# A nanobody against an SRPBCC family protein

The target is an SRPBCC family protein from the Terrabacteria group.

Target sequence: MVNYKISMDINKPINEVVSLYTNLGRMTEWEPGLKEIIETKGKLFNTGSEGVLVFHYQNQEMRMKTFVESNQLPKQITIIYEMMGTWNRCVNNFKQVNAITVWEMNVEFRFSKPTETPKEKFIEQTTSGMKLFKAFVEQN

Starting nanobody, numbered sequentially rather than by an antibody scheme: EVQLVESGGGLVQAGGSLRLSCVASGIDYTSPFMAWYRQPPGNERDWVATILFSSTKYADSVKGRFTVSRDNAKNTLYLQMNSLEPEDTATYYCWDVLARIWGQGTLVTVSS

Here is the predicted structure of the unmutated complex.
Amino acid sequence: MVNYKISMDINKPINEVVSLYTNLGRMTEWEPGLKEIIETKGKLFNTGSEGVLVFHYQNQEMRMKTFVESNQLPKQITIIYEMMGTWNRCVNNFKQVNAITVWEMNVEFRFSKPTETPKEKFIEQTTSGMKLFKAFVEQN
Amino acid sequence: EVQLVESGGGLVQAGGSLRLSCVASGIDYTSPFMAWYRQPPGNERDWVATILFSSTKYADSVKGRFTVSRDNAKNTLYLQMNSLEPEDTATYYCWDVLARIWGQGTLVTVSS
């Protein structure tokens, strides 16, 4: 089990940030490799909804199951992801401070097989993904 | 900037074994999401295997014969290839899935 948190400022108001974070039609613009989003239960991102994120990496299809544990936007949304024996719970907190949004992600990973990957590598990956969303929002 | 360098290719007889290495340089880390691809002569690159943290997935053609592992202390990804067949002849590439970086490739030739 691996736990950590990452905080990042986004130079946009909270409602704009949250609107883009949950915009299914635009997710492929900032999530690398994402090609399709399939809603399998309810409507994403309502609480209790489920879906499948379909990624293509160099002609290999990868499917990530997603479950919205709780949607309390604009302040918080908690999403569980599962792919290749990796379970990942992300608690996304958003707070508006003046004209910017402070985004804090609390991350938990669980694995079907023990991992030797250092916590630093998980943090690097999550930070990289958060920077892509930040760049996307700030360029809109 | 991360650079990936494969090594360990060569000429081997059918039924033999080779271990390929992919060393990440330029930055002191190993990506959690890596893959091996191979390009047979005159063909497109084909997926061989993927590793995400400790979980692995293999193409049907190599399952049971090939094993991916990593040594995070050395920033090295390995591909252990056993029971090699002539159709395994290819240039093998490591791929950092999220950084979208290919290595230069290492040639494996399996003679019958």

Every structure and every effect on binding described here is predicted by computation, not measured.

## Around the target's K121

Round 1 makes D28->E in the nanobody's CDR1, and the predicted effect is neutral. D28 hydrogen-bonds to the target's K121 through a backbone interaction, while the longer glutamate finds no lasting partner. That bond seems dispensable, and the starting design remains the baseline.

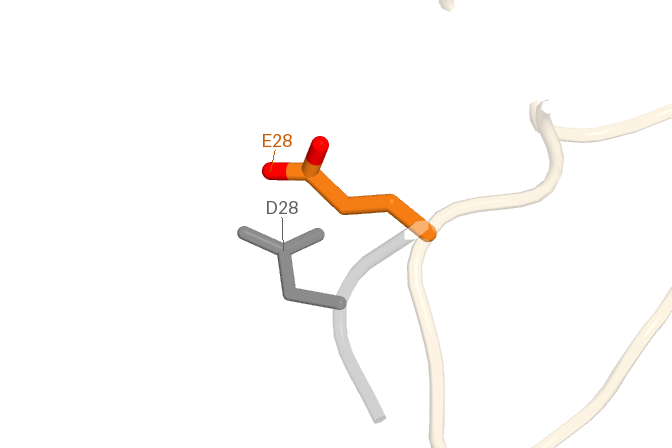
D28->E, with no target residue near enough to draw; in the close-ups, old side chains are gray, new ones orange and target residues blue. These views use one predicted model apiece and draw its polar contacts as dashes; a bond that most other predictions lack is treated as absent in the text.

Round 2 brings A99->D in CDR3, which scores above the baseline. The alanine has no steady contact, whereas the aspartate forms a salt bridge with K121 on the target's helix. Pairing opposite charges is the likely source of the gain, and D99 is carried forward.

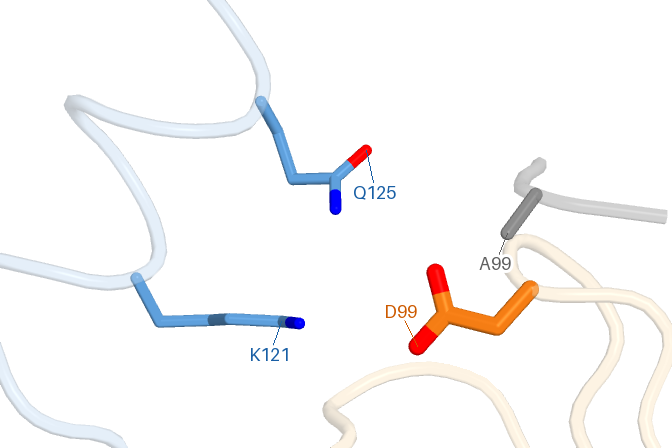
A99->D with the target's K121 and Q125.

## CDR2 and the edges of the interface

In round 3, S55->G in CDR2 has a strongly negative predicted effect. The serine rests against the target's M84 and hydrogen-bonds to its backbone; with glycine, the complex cannot be placed reliably. Removing the side chain probably both releases this hold and makes the loop more flexible.

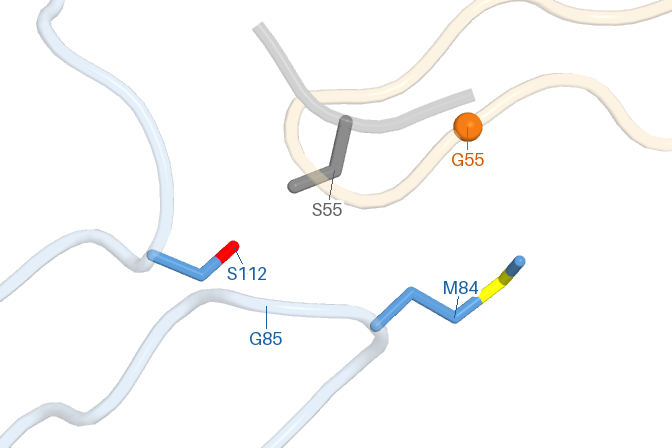
S55->G with the target's M84, G85 and S112.

Round 4 combines F53->K in CDR2 with V97->A in CDR3, and the pair scores far below the baseline. F53 sits among the target's T86, F111, T115, T117 and F122, and V97 touches its Y57. The variant has no dependable binding mode. A charge in place of a ring among aromatic neighbours is the natural suspect, but this round cannot separate the mutations.

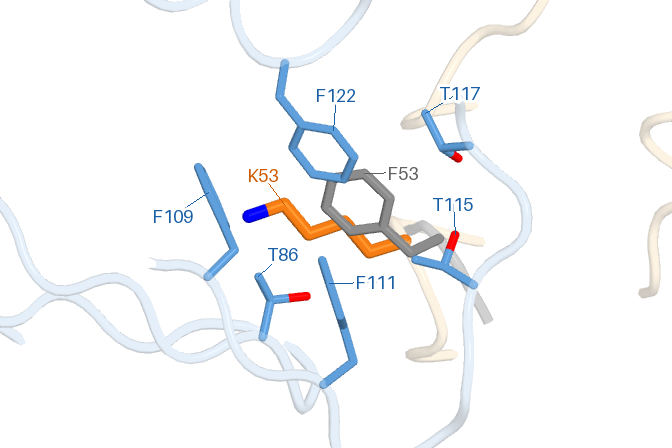
F53->K laid onto the earlier design's pose, with the target's T86, F109, F111, T115, T117 and F122.

With T30->D in CDR1, round 5 scores about level with the baseline. Threonine and aspartate alike only graze the target's T117, P118 and K121, which may be why the swap matters so little. The D99 salt bridge disappears, as do the contacts of F33 with the target's M62 and F53 with its T115, at no evident cost. T30 stays.

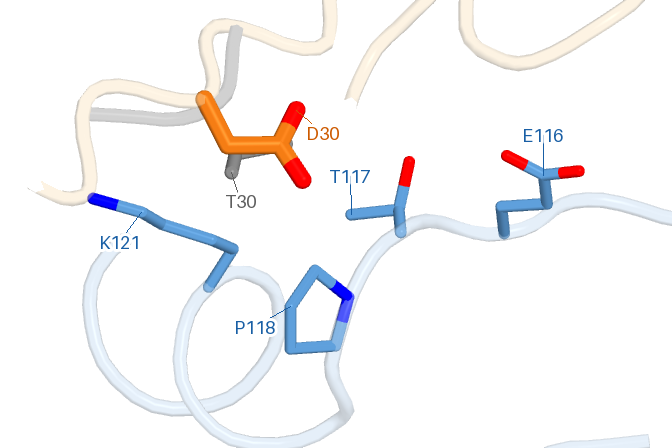
T30->D with the target's E116, T117, P118 and K121.

Round 6 tries L98->Y in CDR3, with no appreciable predicted effect. Both side chains lie against Q125 on the target's helix, so the larger ring and its hydroxyl gain no new partner. The baseline keeps leucine.

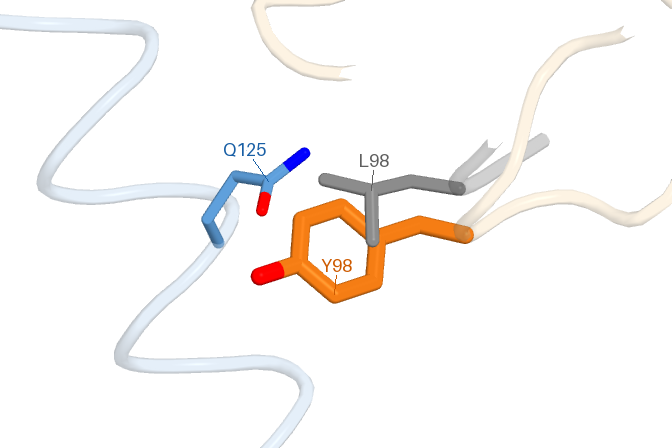
L98->Y with the target's Q125.

For round 7, L52->F in CDR2, the predicted effect is positive. Leucine covers the target's M83 and M84; phenylalanine keeps both and reaches T86. Flexible methionines fit well around aromatic rings, so fuller coverage of this patch is a reasonable explanation. Nearby, the binder's T50 trades M84 for a hydrogen bond and packing with the target's Q60, while F33 loses touch with M83. F52 joins the baseline.

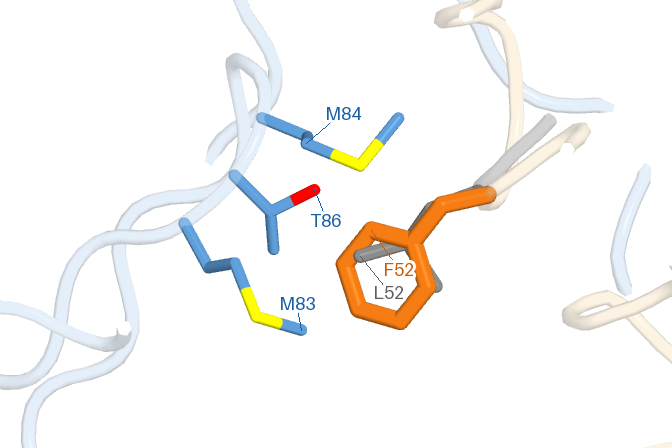
L52->F with the target's M83, M84 and T86.

## The target's Y57 strand and its helix

Round 8 pairs V97->A with R100->K, both in CDR3, and scores far above the baseline. The alanine gives up valine's contact with the target's Y57, and neither arginine nor lysine at 100 engages the target steadily. Elsewhere, the binder's S54 moves its hydrogen bond from the target's P114 backbone to S112, and framework N72 settles against E116. F53 leaves T117, and the D99 salt bridge is lost.

These contacts do not readily explain so large a gain, and neither mutation can be credited alone. Both are carried forward. Since alanine at 97 is tolerated here, suspicion for round 4 falls more heavily on F53->K.

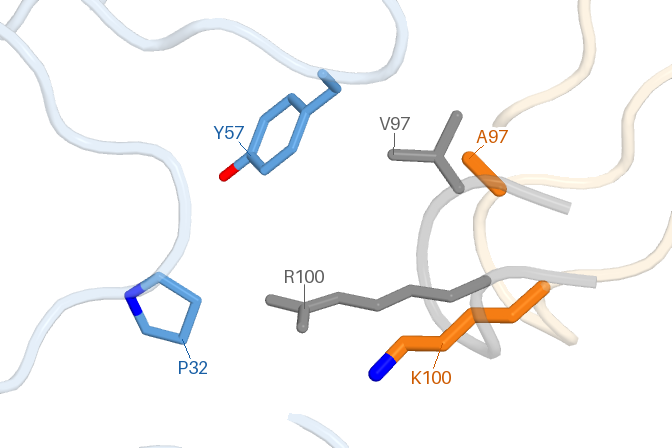
V97->A and R100->K with the target's P32 and Y57.

Round 9 introduces Y29->D in CDR1, and the predicted effect is negative. The tyrosine lies across the target's P118 and K121, while aspartate touches only P118 and makes no salt bridge to the lysine. In CDR2, F52 and F53 both lose the target's T86, and S54 returns from S112 to the P114 backbone. The shorter side chain seems to let the binder shift.

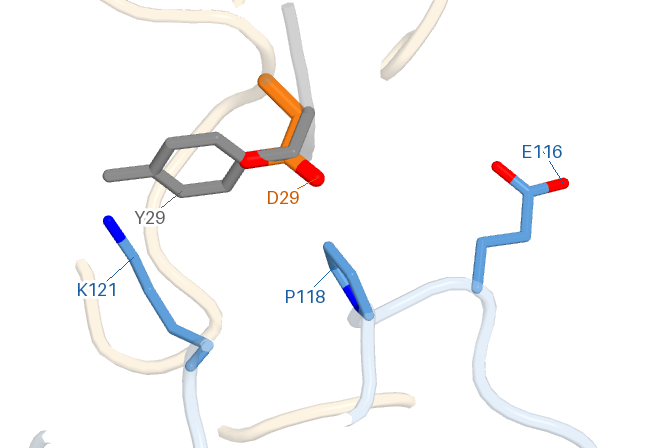
Y29->D with the target's E116, P118 and K121.

Together, F33->S in CDR1 and L98->F in CDR3 score far below the baseline in round 10. F98 keeps the target's Q125 and adds K121, but serine at 33 abandons the phenylalanine's packing on the target's Y57 and M62. Framework Y37 also loses its hydrogen bond to Q60, and F52 and F53 come off T86. The missing ring at 33 looks the likelier cause, though the pair alone cannot establish that.

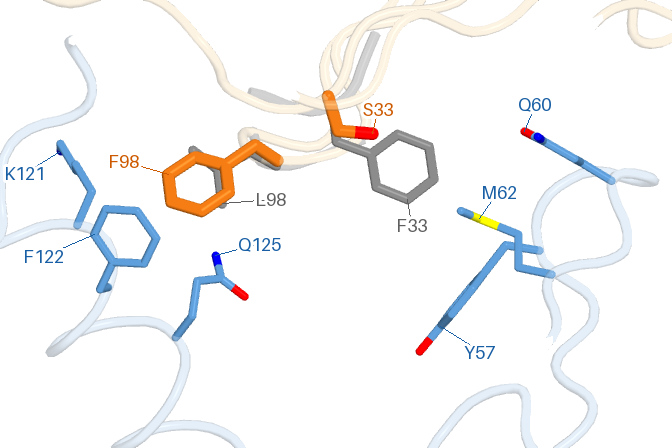
F33->S and L98->F with the target's Y57, Q60, M62, K121, F122 and Q125.

Round 11 adds a hydroxyl with F53->Y and scores below the baseline. The ring still meets the target's T86, F111 and F122 but loses T115, and neighbouring F52 loses T86. The D99 salt bridge returns without making up the difference. This largely nonpolar pocket may have no good place for a hydroxyl.

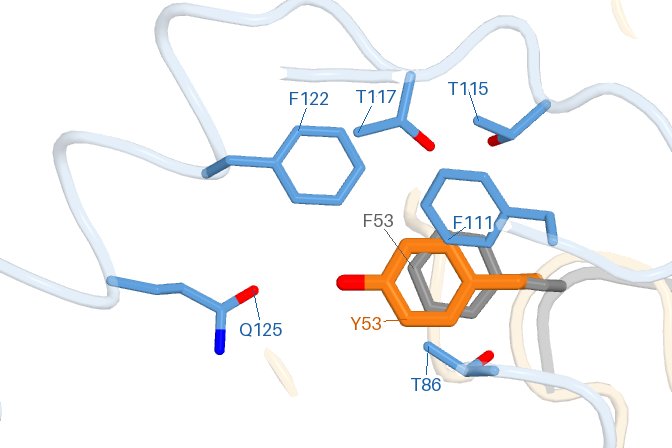
F53->Y with the target's T86, F111, T115, T117, F122 and Q125.

The predicted effect of F33->E, in round 12, is strongly negative. Where phenylalanine packs against the target's Y57 and M62, glutamate yields no reliable complex. A carboxylate is costly to strip of water, and neither of those residues offers a compensating charge.

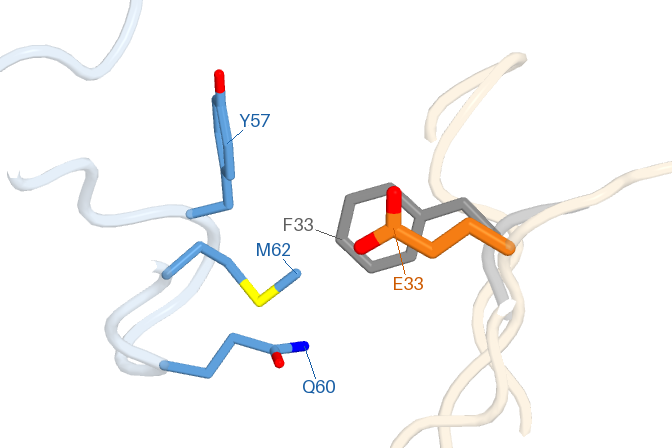
F33->E laid onto the earlier design's pose, with the target's Y57, Q60 and M62.

In round 13, T50->W in CDR2 scores far below the baseline. Threonine hydrogen-bonds to the target's Q60; tryptophan instead presses against Y57, Q60 and M62. Other hydrogen bonds go too: binder Y37 to Q60, binder K57 to the target's E61 backbone, and binder S54 to S112. The bulky ring appears to disrupt a polar network that its added packing cannot replace.

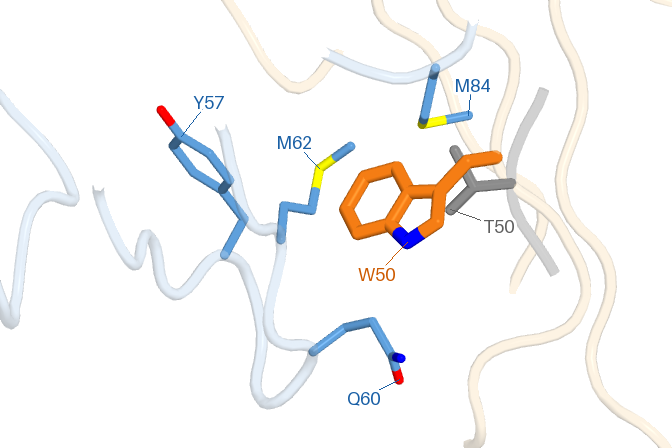
T50->W with the target's Y57, Q60, M62 and M84.

## The target's loops and the surfaces beside them

Round 14 repeats T30->D on the current baseline, and the predicted effect is negative. T30 now sits at the fringe of the target's E116 and T117, so aspartate puts a negative charge close to a glutamate. F52 also loses T86, although the D99 salt bridge reappears. Repulsion from E116 would explain the contrast with round 5, where the same mutation mainly brushed other residues.

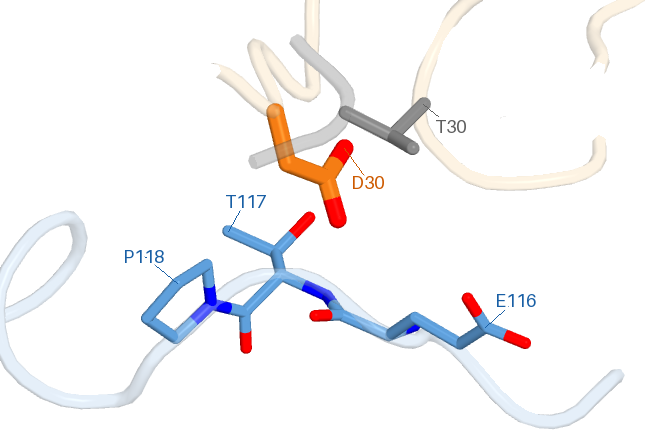
T30->D with the target's E116, T117 and P118.

Round 15, W95->I at the base of CDR3, scores far below the baseline. Both residues touch Q58 in a target loop, but isoleucine cannot offer the broad, flat face of an indole. The hydrogen bonds from Y37 to the target's Q60 and from S54 to its S112 are lost. The tryptophan may therefore help set how the whole binder sits.

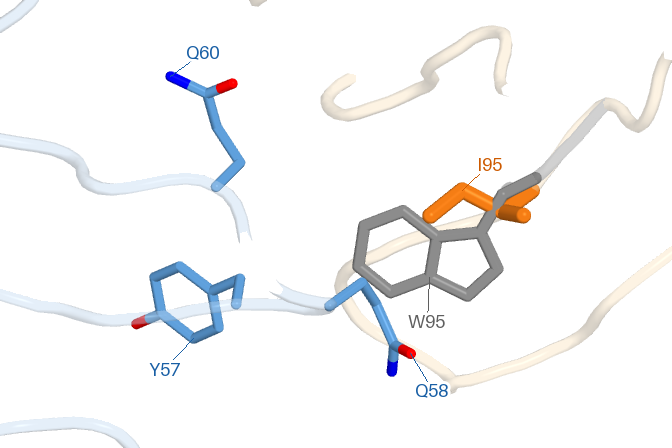
W95->I with the target's Y57, Q58 and Q60.

Round 16 makes F33->S alone, with a strongly negative predicted effect. Serine again fails to replace the ring's contacts with the target's Y57 and M62, and Y37 again loses its bond to Q60. This mutation is enough to produce a drop like that of round 10, which leaves the effect of L98->F unknown. With round 12, it argues for a large nonpolar side chain at 33.

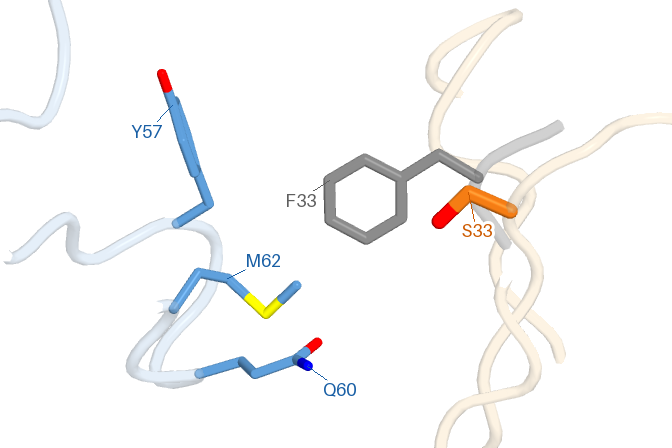
F33->S with the target's Y57, Q60 and M62.

F53->R scores far below the baseline in round 17. Phenylalanine's fit against the target's T86, F111, T115 and F122 gives way to no trustworthy binding mode. Alongside the lysine and tyrosine variants, this suggests a pocket that dislikes polarity, and positive charge especially.

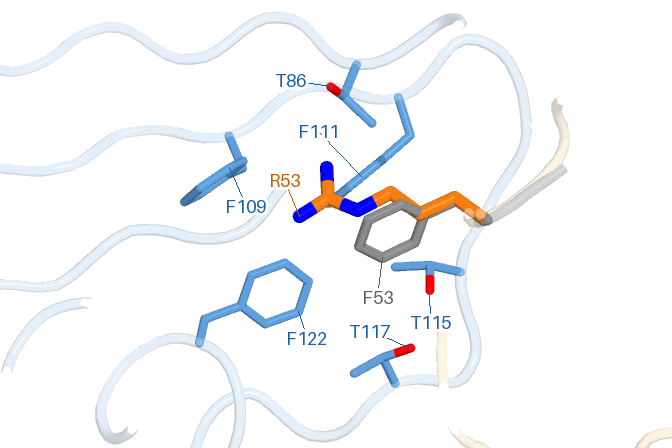
F53->R laid onto the earlier design's pose, with the target's T86, F109, F111, T115, T117 and F122.

Round 18 removes a hydroxyl with Y29->F, and the predicted effect is negative. Unlike tyrosine, phenylalanine keeps no steady contact with the target's P118 or K121. As with aspartate here, F52 and F53 lose T86 and S54 returns to the P114 backbone. Both ring and hydroxyl seem to matter, though no hydrogen bond to the target explains the hydroxyl's role.

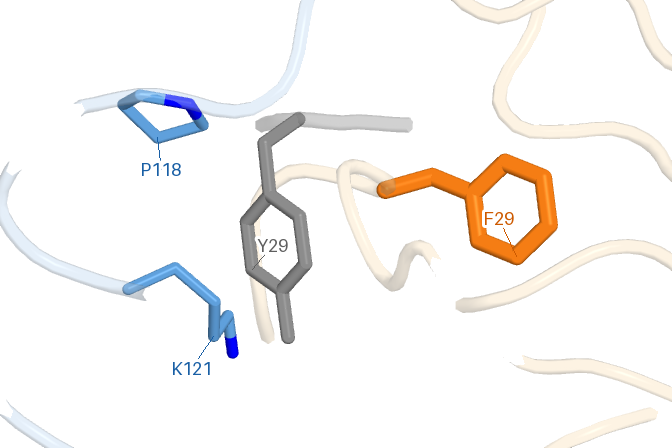
Y29->F with the target's P118 and K121.

## What this target wants

The best design is the round 8 baseline, carrying L52->F, V97->A, A99->D and R100->K. It scores far above the start, and its interface is predicted with confidence.

Final sequence: EVQLVESGGGLVQAGGSLRLSCVASGIDYTSPFMAWYRQPPGNERDWVATIFFSSTKYADSVKGRFTVSRDNAKNTLYLQMNSLEPEDTATYYCWDALDKIWGQGTLVTVSS

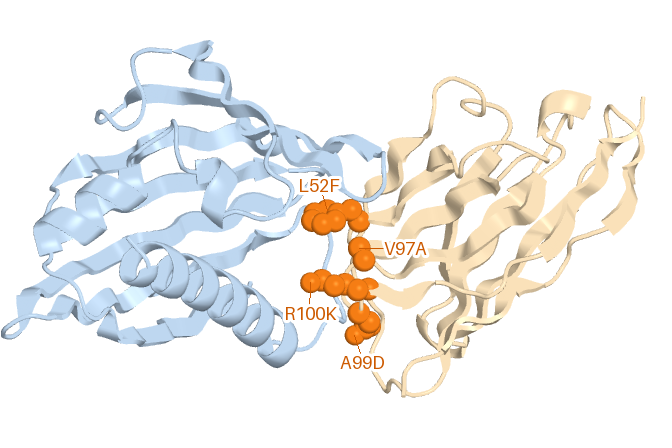
The final complex, with the target pale blue, the binder pale orange and side chains that differ from the start as orange spheres.

The predictions favor a binder built on aromatic side chains. F33 covers the target's Y57 and M62, F52 spans M62, M83, M84 and T86, and F53 fills the pocket beside F111 and F122. Tyrosine is preferred at 29, against P118 and K121, and tryptophan at 95, against Q58. Framework Y37, W47 and W102 also meet the target at Q58 or Q60, though they are untested.

Among these rings, the predictions favor small hydrogen-bonding residues: T50 for the target's Q60, and S55 for its M84 backbone. A97 and K100 are favored as a pair, for unclear reasons. D99 helps when introduced, but its salt bridge is absent from the best design. Positions 28 and 98 accept the single substitutions tried without gain.

The changes to avoid, on these predictions, are polar or charged residues at 33 and 53, a bulky ring at 50, glycine at 55, a smaller aliphatic residue at 95, replacing the tyrosine at 29, and an acid at 30 when it lies near the target's E116.